# Reading an antibody's interface with a bacterial metallophosphoesterase

The starting design is an antibody Fv whose heavy chain (HC) and light chain (LC) sit against a bacterial metallophosphoesterase. All structures and binding outcomes here are computed by a model, and none is measured.

Target: MVLYFLDSNSYAPPSVGGYAWIQHDQILWYRETARALREENGAPLPALAFFHIPLPEYEEVWATQPCRGHKNEPVCCPRLNTGFFAALWEEGDVMGTFVGHDHINDYEGTLYGIRLCYGRATGYQTYGQEGFLRGARIIRCREGERDFRTWLRLEDGSIVLHPPLHQPQGVREGRLKP

Starting design: VH: DVQLQESGPSLVKPSQTLSLTCSVTGDSVSSRKQSWIRKFPGNRLEYMGFVSKLGNLYYNPSLKSRISITRDTSKNQYYLDLNSVTTEDTATYYCANRPFVYWGQGTLVTVSA VL: DIVLTQSPATLSVTPGNSVSLSCRASQSDQKFVHWYQQKSHESPRLLIKYGTELISGIPSRFSGSGSGTDFTLSINSVETEDFGMYFCQQVFILFSTFGGGTKLEIK

The two are predicted to dock like this:
């Protein structure tokens, strides 16, 4: 099991505006690390990735795939997509990503075989929403398995095992031309 | 150049333990995953198990109660023990490493009375 | 458990022609399939790793393609040295499994 912790920074330069992104030096480091590990072990190791600012693909998964949980605010992601999700897919080791920043989002969904997950706010010194309790996302892995289980533990001691299902509206699949 | 060579008995009686050695040259048995694979009559390949770089053991569930893999870094060797063999364990046994780029030549082990 | 089904079981080809060998997985293993050649009285030889990556020293007439559940090994302009057994292996979940093999023989 590999745990990647990446720095998504906070805000983009004024010339771009909005939120910062995982920069290409970290993406290159991730790719090189993932490749070295699979060469050593003969297979991609099961992995999880942790960073603060969600990827633009968090909007896509909500719009196009079944998700479980709540989206109570827009995905606050970078205006520049640096291709980190494509790198994750191509290297094939990361099973899920775990992000924060959007304190009243807690959903997860699967996009091209990768689970995109939000946590919840744990502290009271940041914004929230009435009736949307603070809490933490729990992740359970088992040695030797390419899988994980995840749920929410709320500040009142309750456990959310079966978040509400979100079904996206139908999106017509585009055809690739030869 | 990495070379692997299997050694051990070519004939084992039913209910006994099959014991094989893989001798490695040109690489260290502690530097990467070391594996055992067997090929049955009829060309079916089975991945038996491996020892990780760190010494962790991973066995095929179908063999878990009978298989043991060990290594000796001072001799640069790793070993297969398969307990309570039957005629169905007759196969060519291979050691392999470096995500299966390097294979031994294989040793045929026959299990018969 | 990922079961690999190779087809055809036997493939006869005249040298100089091109062939494609199929490997189908019972569930997606993305791209994590290896391909091996085994000639009579030899150990398996790794040809392609991770679906498409040609191993150093393997002739460029060999190539791999596919993802998800359907994988193909292609040999452009088969040479007489190419006939033998070909196996696919899934390397996505902890205990890898092998396909039943395809015998490539001269027509």
């Amino acid at each position: 099991m590999v745990l990647y912790f990446l720095d998504s920074n906070s805000y983009a330069p004024p010339s771009v505006g909005g939120y910062a992104w995982i920069q290409h030096d970290q993406i290159l480091w991730y790719r090189e690390t993932a490749r070295a590990l699979r060469e050593e072990n003969g297979a991609p190791l099961p992995a999880l990735a942790f960073f603060h600012i969600p990827l633009p693909e968090y909007e896509e998964v909500w719009a196009t795939q079944p998700c479980r949980g709540h989206k109570n605010e827009p995905v606050c992601c970078p205006r520049l997509n640096t291709g980190f999700f494509a790198a994750l897919w191509e290297e094939g080791d990361v099973m899920g990503t775990f992000v924060g920043h959007d304190h009243i989002n807690d959903y997860e969904g699967t996009l091209y075989g990768i689970r995109l997950c939000y946590g919840r706010a744990t502290g009271y010194q940041t914004y929230g929403q009435e009736g949307f309790l603070r809490g933490a996302r729990i992740i359970r892995c088992r040695e030797g398995e390419r899988d994980f289980r995840t749920w929410l533990r709320l500040e009142d001691g309750s456990i959310v095992l079966h978040p509400p299902l979100h079904q996206p509206q139908g999106v017509r699949e585009g055809r690739l031309k030869p | 150049d990495v070379q692997l060579q299997e050694s051990g008995p070519s004939l084992v009686k039913p209910s006994q333990t099959l014991s094989l050695t893989c001798s490695v040259t040109g690489d260290s048995v502690s530097s990467r995953k070391q594996s055992w694979i067997r090929k049955f009559p009829g060309n079916r390949l089975e991945y038996m198990g491996f020892v990780s770089k760190l010494g962790n053991l991973y066995y095929n569930p179908s063999l878990k109660s009978r298989i043991s893999i060990t290594r000796d870094t001072s001799k640069n060797q790793y070993y297969l023990d398969l307990n309570s063999v039957t005629t169905e364990d007759t196969a060519t046994y291979y050691c392999a490493n470096r995500p299966f780029v390097y294979w031994g030549q294989g040793t045929l082990v026959t299990v018969s009375a | 458990d990922i079961v690999l089904t190779q087809s055809p079981a036997t493939l006869s080809v005249t040298p100089g022609n091109s062939v494609s060998l199929s490997c189908r997985a019972s569930q997606s293993d993305q791209k994590f399939v290896h391909w091996y050649q085994q000639k009579s009285h030899e150990s398996p030889r790794l040809l392609i790793k991770y679906g498409t990556e040609l191993i150093s020293g393997i002739p460029s007439r060999f190539s791999g393609s596919g993802s998800g559940t359907d994988f193909t090994l292609s040999i452009n302009s088969v040479e007489t040295e190419d006939f033998g057994m070909y196996f696919c292996q899934q390397v996505f979940i902890l205990f890898s499994t092998f396909g039943g093999g395809t015998k490539l023989e001269i027509k």

Numbering is sequential along each chain. Binder residues carry HC or LC, and unprefixed residues are the target's.

The Fv covers two helical stretches, R38 to N41 and W89 to E91, and adjoining loops. HC K33 hydrogen-bonds to the N41 backbone, HC K53 forms a salt bridge with E40, and HC P99 rests on G42. LC Q30, LC K31 and LC Y50 hydrogen-bond to the backbones of W89, E90 and R38, respectively, while LC K49 pairs with E39. LC F32 and LC F92 both lie against P44.

Each design is compared with the incumbent, the best so far.

## 1. Across the light-chain loops

Q: What follows from LC Q30→G + LC F32→Y + LC Y50→F + LC F92→H?

A: The combination is predicted to be harmful. The model cannot place this design reliably, so its contacts are unknown. All four original residues touched the target: LC Q30 at W89, LC Y50 at R38, and the phenylalanines at P44. Making those rings more polar may suit the proline poorly, but no single replacement can be blamed.

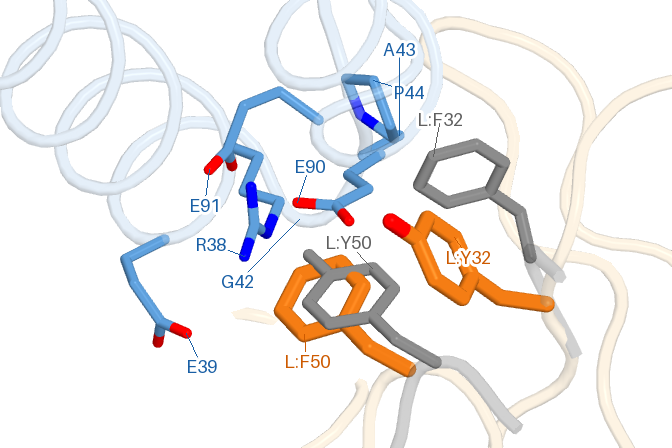
LC Y50→F and LC F32→Y near target R38, P44 and E90, with old side chains gray, new ones orange and target residues blue. Throughout, dashed lines are the polar contacts of just the one model drawn; the discussion ignores those that don't recur across predictions.

## 2. LC 31 and 94

Q: How does LC K31→H + LC L94→Q fare?

A: Predicted binding is greatly reduced, and no trustworthy pose emerges. LC K31 bonded to the E90 backbone, despite the like charge of R38 nearby, and LC L94 leaned on G144. Histidine is shorter and mostly neutral, so it may lose that bond, though the glutamine could also be responsible.

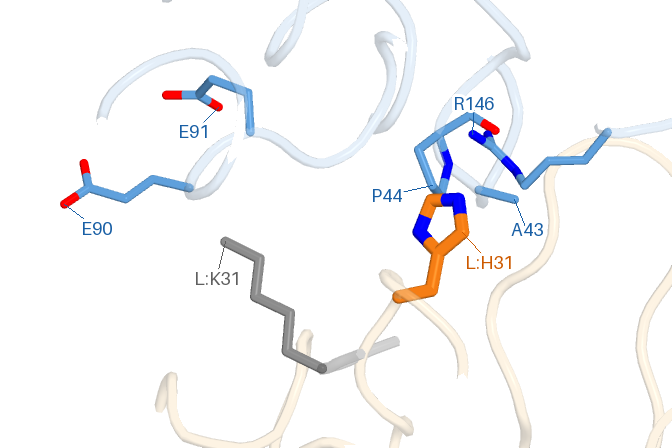
LC K31→H laid onto the earlier pose, near target E90, E91 and R146.

## 3. LC 93

Q: What does LC I93→T do in CDR-L3?

A: It is predicted to be helpful and becomes the incumbent. Isoleucine had no stable contact, the smaller, polar threonine only grazes A43, and LC Y50 loses its bond to the R38 backbone. These contacts do not explain the gain.

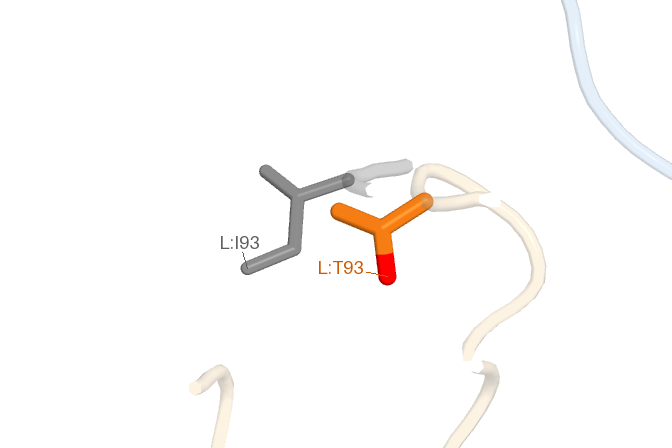
LC I93→T, with no target residue near enough to draw.

## 4. HC 99

Q: What happens with HC P99→E in CDR-H3?

A: The modelled interaction gets weaker. Proline rested on G42, whereas glutamate lies against E39, putting two negative charges together. Repulsion and the lost proline contact are plausible costs in this pose.

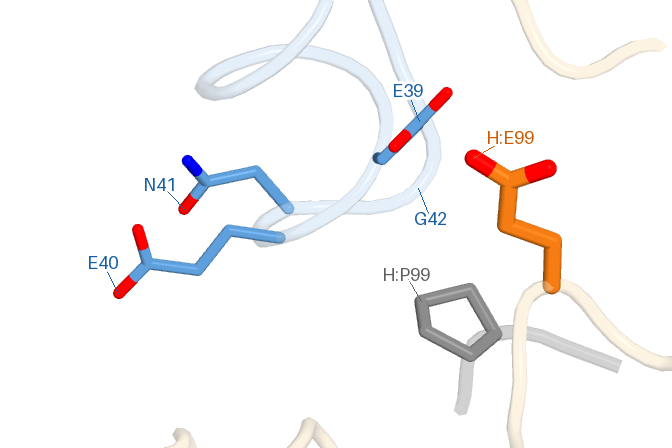
HC P99→E beside target E39, E40, N41 and G42.

## 5. LC 31 and 91

Q: How does LC K31→R + LC V91→A compare?

A: The pair is expected to enhance affinity and is carried forward. Lysine bonded to the E90 backbone with R38 close by. Arginine instead bonds to the W89 backbone and lies along W89 and E90, a surface its broad, flat tip may suit.

Alanine, like valine, only skims G42, A43 and P44. LC F32 gains contact with R38 and LC Y50 with R35, although LC K49 now nears the like-charged R35. Neither replacement is tested alone.

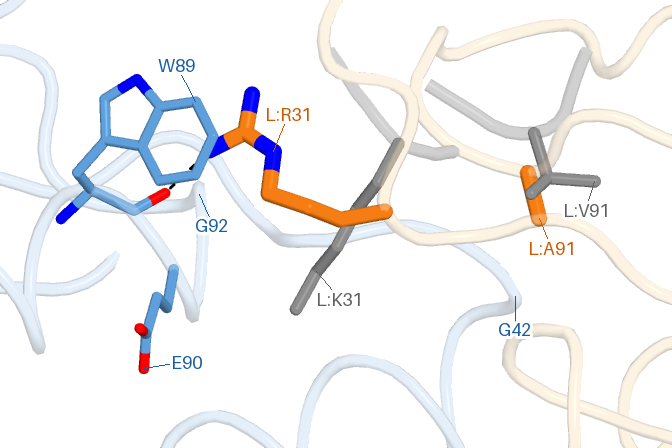
LC K31→R + LC V91→A with target G42, W89, E90 and G92.

## 6. HC 56 and LC 94

Q: What comes of HC N56→K + LC L94→T?

A: Predicted binding is improved, and both join the incumbent. In CDR-H2, asparagine hardly reached E143, while the longer, positive lysine forms a salt bridge with it. Threonine gives up leucine's by now faint contact with G144, and LC Y50 stops resting on E39. The salt bridge is an appealing explanation, but its contribution is not isolated.

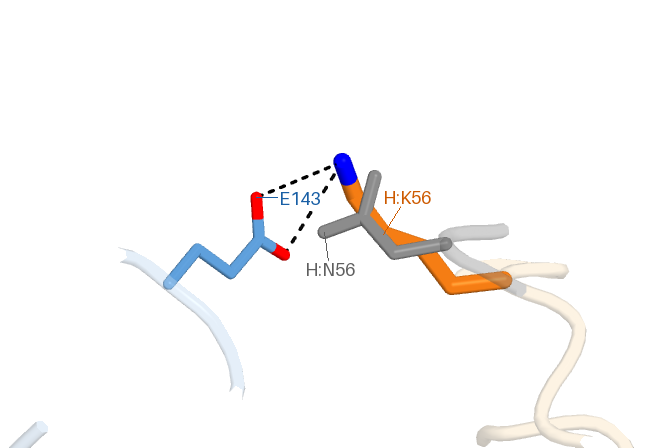
HC N56→K beside target E143.

## 7. HC 54

Q: What is the effect of HC L54→S in CDR-H2?

A: It is predicted to be very harmful. Neither leucine nor serine holds a steady contact with the target here, so the interface leaves the loss unexplained.

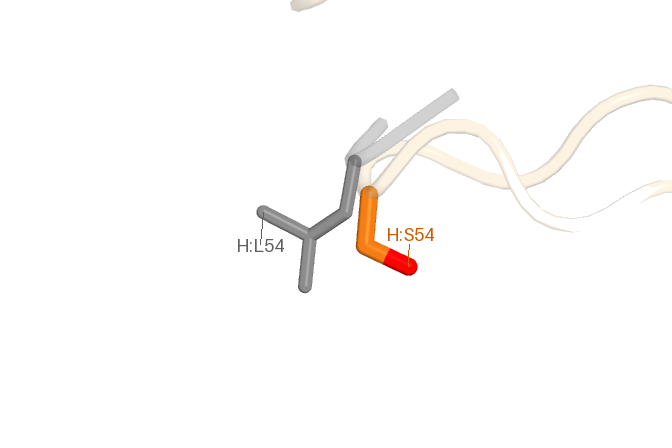
HC L54→S, with the old binder laid onto the new pose and no target residue close enough to draw.

## 8. LC 30

Q: What happens when LC Q30→N shortens a CDR-L1 side chain?

A: The modelled interaction gets much weaker. LC Q30 has no lasting target contact in the incumbent, and asparagine makes none. Elsewhere, packing is lost between HC K33 and N41, LC D29 and W89, and LC F32 and R38. New backbone bonds, from LC Y50 to R38 and LC T94 to G144, apparently fail to compensate. The effect may be indirect, through loop shape.

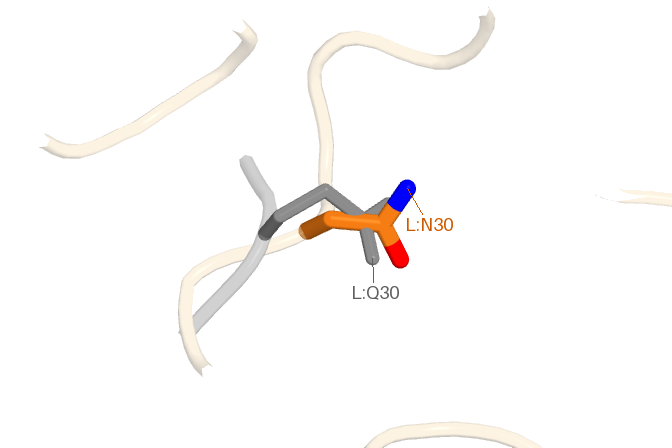
LC Q30→N, with the old binder laid onto the new pose and no target residue within drawing range.

## 9. HC 31 and 58

Q: Where does HC S31→P + HC Y58→W lead?

A: It is expected to reduce affinity. HC 31 stays clear of the target either way, and the bulkier tryptophan loses tyrosine's light touch on E143. LC D29 leaves W89 and LC Y50 loses a bond to R38, while LC R31 gains one to E90 and LC Y50 settles against E39. These mixed shifts point to no clear cause.

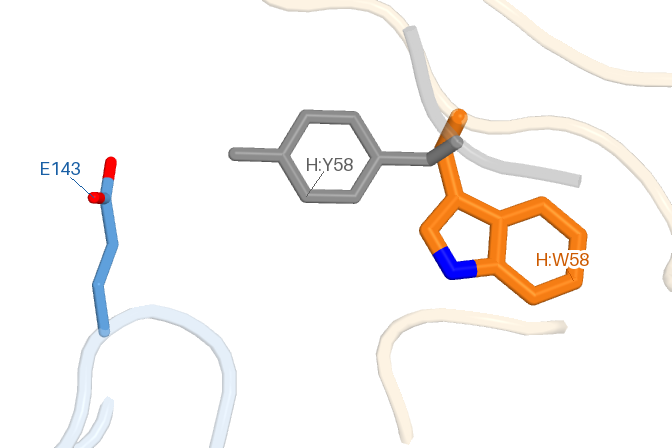
HC Y58→W near target E143.

## 10. HC 33

Q: What does HC K33→S do in CDR-H1?

A: Predicted binding falls sharply. Lysine lay against N41 and bonded to its backbone, whereas serine bonds to the E40 backbone. HC R98 picks up a bond to N41, but LC D29 and LC R31 lose their packing against W89. This acidic helix end probably prefers a long, positive side chain.

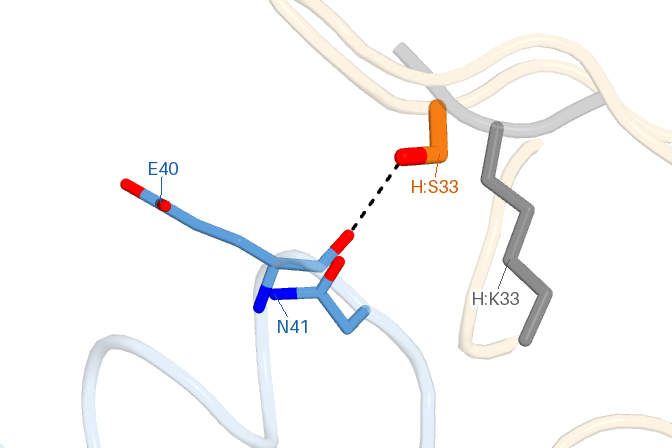
HC K33→S beside target E40 and N41.

## 11. HC 33 and LC 91

Q: And what of HC K33→S + LC A91→G?

A: This pair is predicted to be strongly harmful. The pose shifts, and serine merely brushes E39 in place of lysine's hold on N41. Glycine skims G42 to P44 as alanine did. Since the serine alone is already costly, the glycine's own effect is unclear.

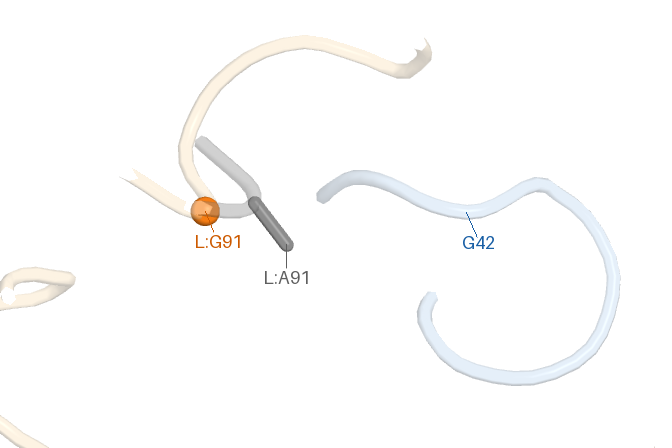
LC A91→G near target G42.

## 12. LC 31, 50, 92 and 93

Q: How does the model treat LC R31→N + LC Y50→K + LC F92→Y + LC T93→Y?

A: Affinity is expected to drop steeply, and the binder's placement is uncertain. In the incumbent, LC R31 holds W89 and E90, LC Y50 engages R35, R38 and E39, LC F92 covers P44 and R146, and LC T93 grazes A43. Asparagine may lack reach and lysine may repel the arginines, but these possibilities cannot be separated.

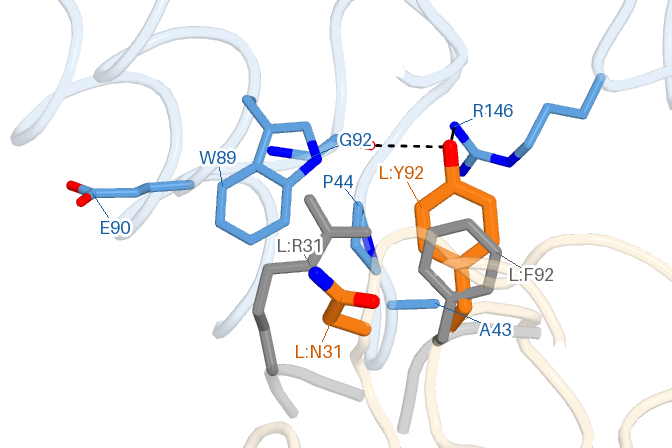
LC F92→Y and LC R31→N with target P44, W89, E90 and R146.

## 13. LC 29 and 92

Q: What results from LC D29→Y + LC F92→I?

A: The modelled interaction becomes far weaker. Tyrosine does not keep aspartate's contact with W89. Isoleucine only glances off A43 and R146, where phenylalanine lay against P44 and R146. LC Q30 gains a bond to W89, but LC R31, LC F32 and LC Y50 all lose packing. A flat ring probably suits proline and arginine better, though LC 29 may share the blame.

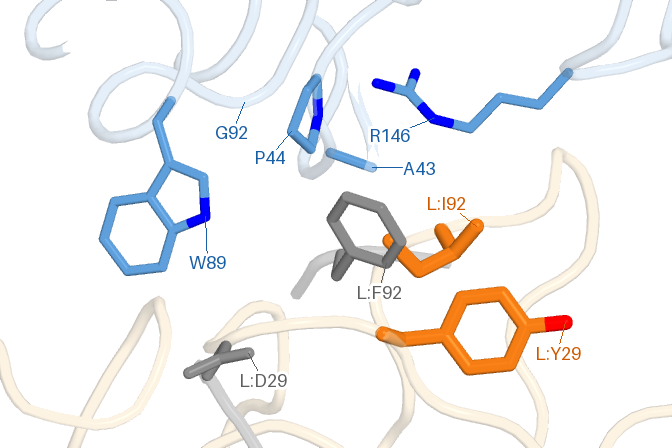
LC F92→I and LC D29→Y with target A43, P44, W89 and R146.

## 14. HC 53 and LC 32, 50 and 96

Q: What about HC K53→F + LC F32→R + LC Y50→D + LC S96→T?

A: Predicted binding is much reduced, with no dependable pose. HC K53 had only faint contact with E40, and LC S96 had no steady contact. The rings of LC F32 and LC Y50, however, both lay against R38. Arginine near R38 and aspartate near E39 could each meet repulsion, although the cause remains unresolved.

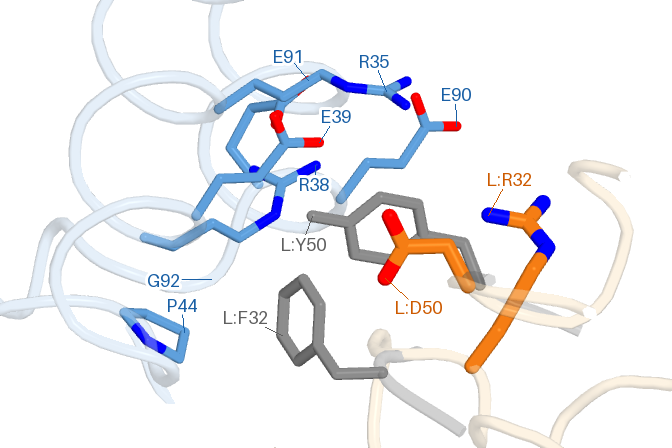
LC F32→R and LC Y50→D laid onto the earlier pose, near target R35, R38, E39 and P44.

## 15. HC 33, 54 and 99 and LC 95

Q: What follows from HC K33→R + HC L54→S + HC P99→E + LC F95→P?

A: The set is predicted to be helpful and becomes the incumbent. The pose shifts. Where lysine held N41, HC R33 forms a salt bridge with E39, bonds to the R38 and E39 backbones and lies against G42. HC S54 now hydrogen-bonds to E40, as does HC S52, and HC F50 covers N41 and G42. The salt bridges of HC K56 and LC K49 disappear, along with the LC D29 contact.

HC E99 gives up proline's contact with G42 and sits near the like-charged E39. LC 95 makes no steady contact before or after.

The serine and glutamate were each predicted to be harmful alone. The new pose may give serine a partner, and arginine may offset glutamate's charge, but no replacement can take sole credit.

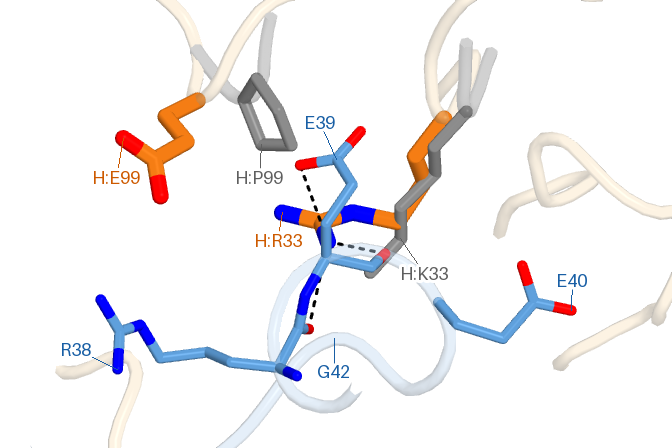
HC K33→R and HC P99→E with target R38, E39, E40 and G42, the old binder laid onto the new pose.

## The resulting design

Design 15 is the best overall, with a confidently modelled interface and predicted binding far better than the start. It carries HC K33→R + HC L54→S + HC N56→K + HC P99→E and LC K31→R + LC V91→A + LC I93→T + LC L94→T + LC F95→P.

Final design: VH: DVQLQESGPSLVKPSQTLSLTCSVTGDSVSSRRQSWIRKFPGNRLEYMGFVSKSGKLYYNPSLKSRISITRDTSKNQYYLDLNSVTTEDTATYYCANREFVYWGQGTLVTVSA VL: DIVLTQSPATLSVTPGNSVSLSCRASQSDQRFVHWYQQKSHESPRLLIKYGTELISGIPSRFSGSGSGTDFTLSINSVETEDFGMYFCQQAFTTPSTFGGGTKLEIK

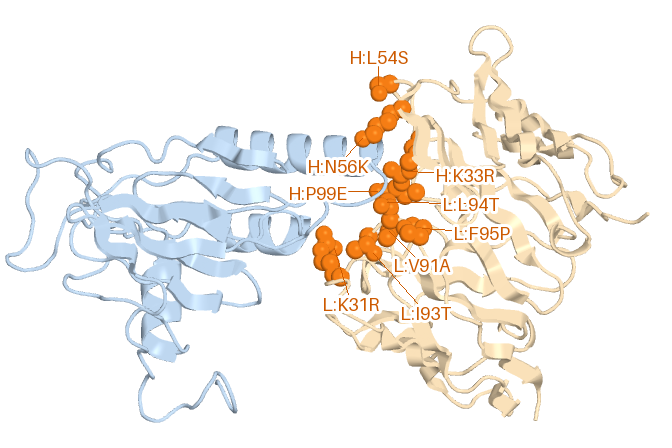
The whole final complex, target pale blue and binder pale orange, with side chains that differ from the start as orange spheres.

## What this target wants

Along R38 to G42, the predictions favor a long, positive side chain at HC 33, with arginine reaching E39 in the final pose. That pose also uses small hydrogen-bonding residues at HC 52 and HC 54 for E40, a ring at HC 50 over N41 and G42, and lysine at HC 56 bonding to N41.

On the light chain, they favor arginine at LC 31 against W89 and E90, and phenylalanines at LC 32 and LC 92 around P44. Every design that replaces either ring, or LC Y50, fares worse, though always with other replacements present.

The predictions argue against serine at HC 33, asparagine at LC 30, and introducing HC S54 or HC E99 alone. Even residues without direct target contact deserve caution, because a replacement's modelled value can depend on its neighbours and on the pose.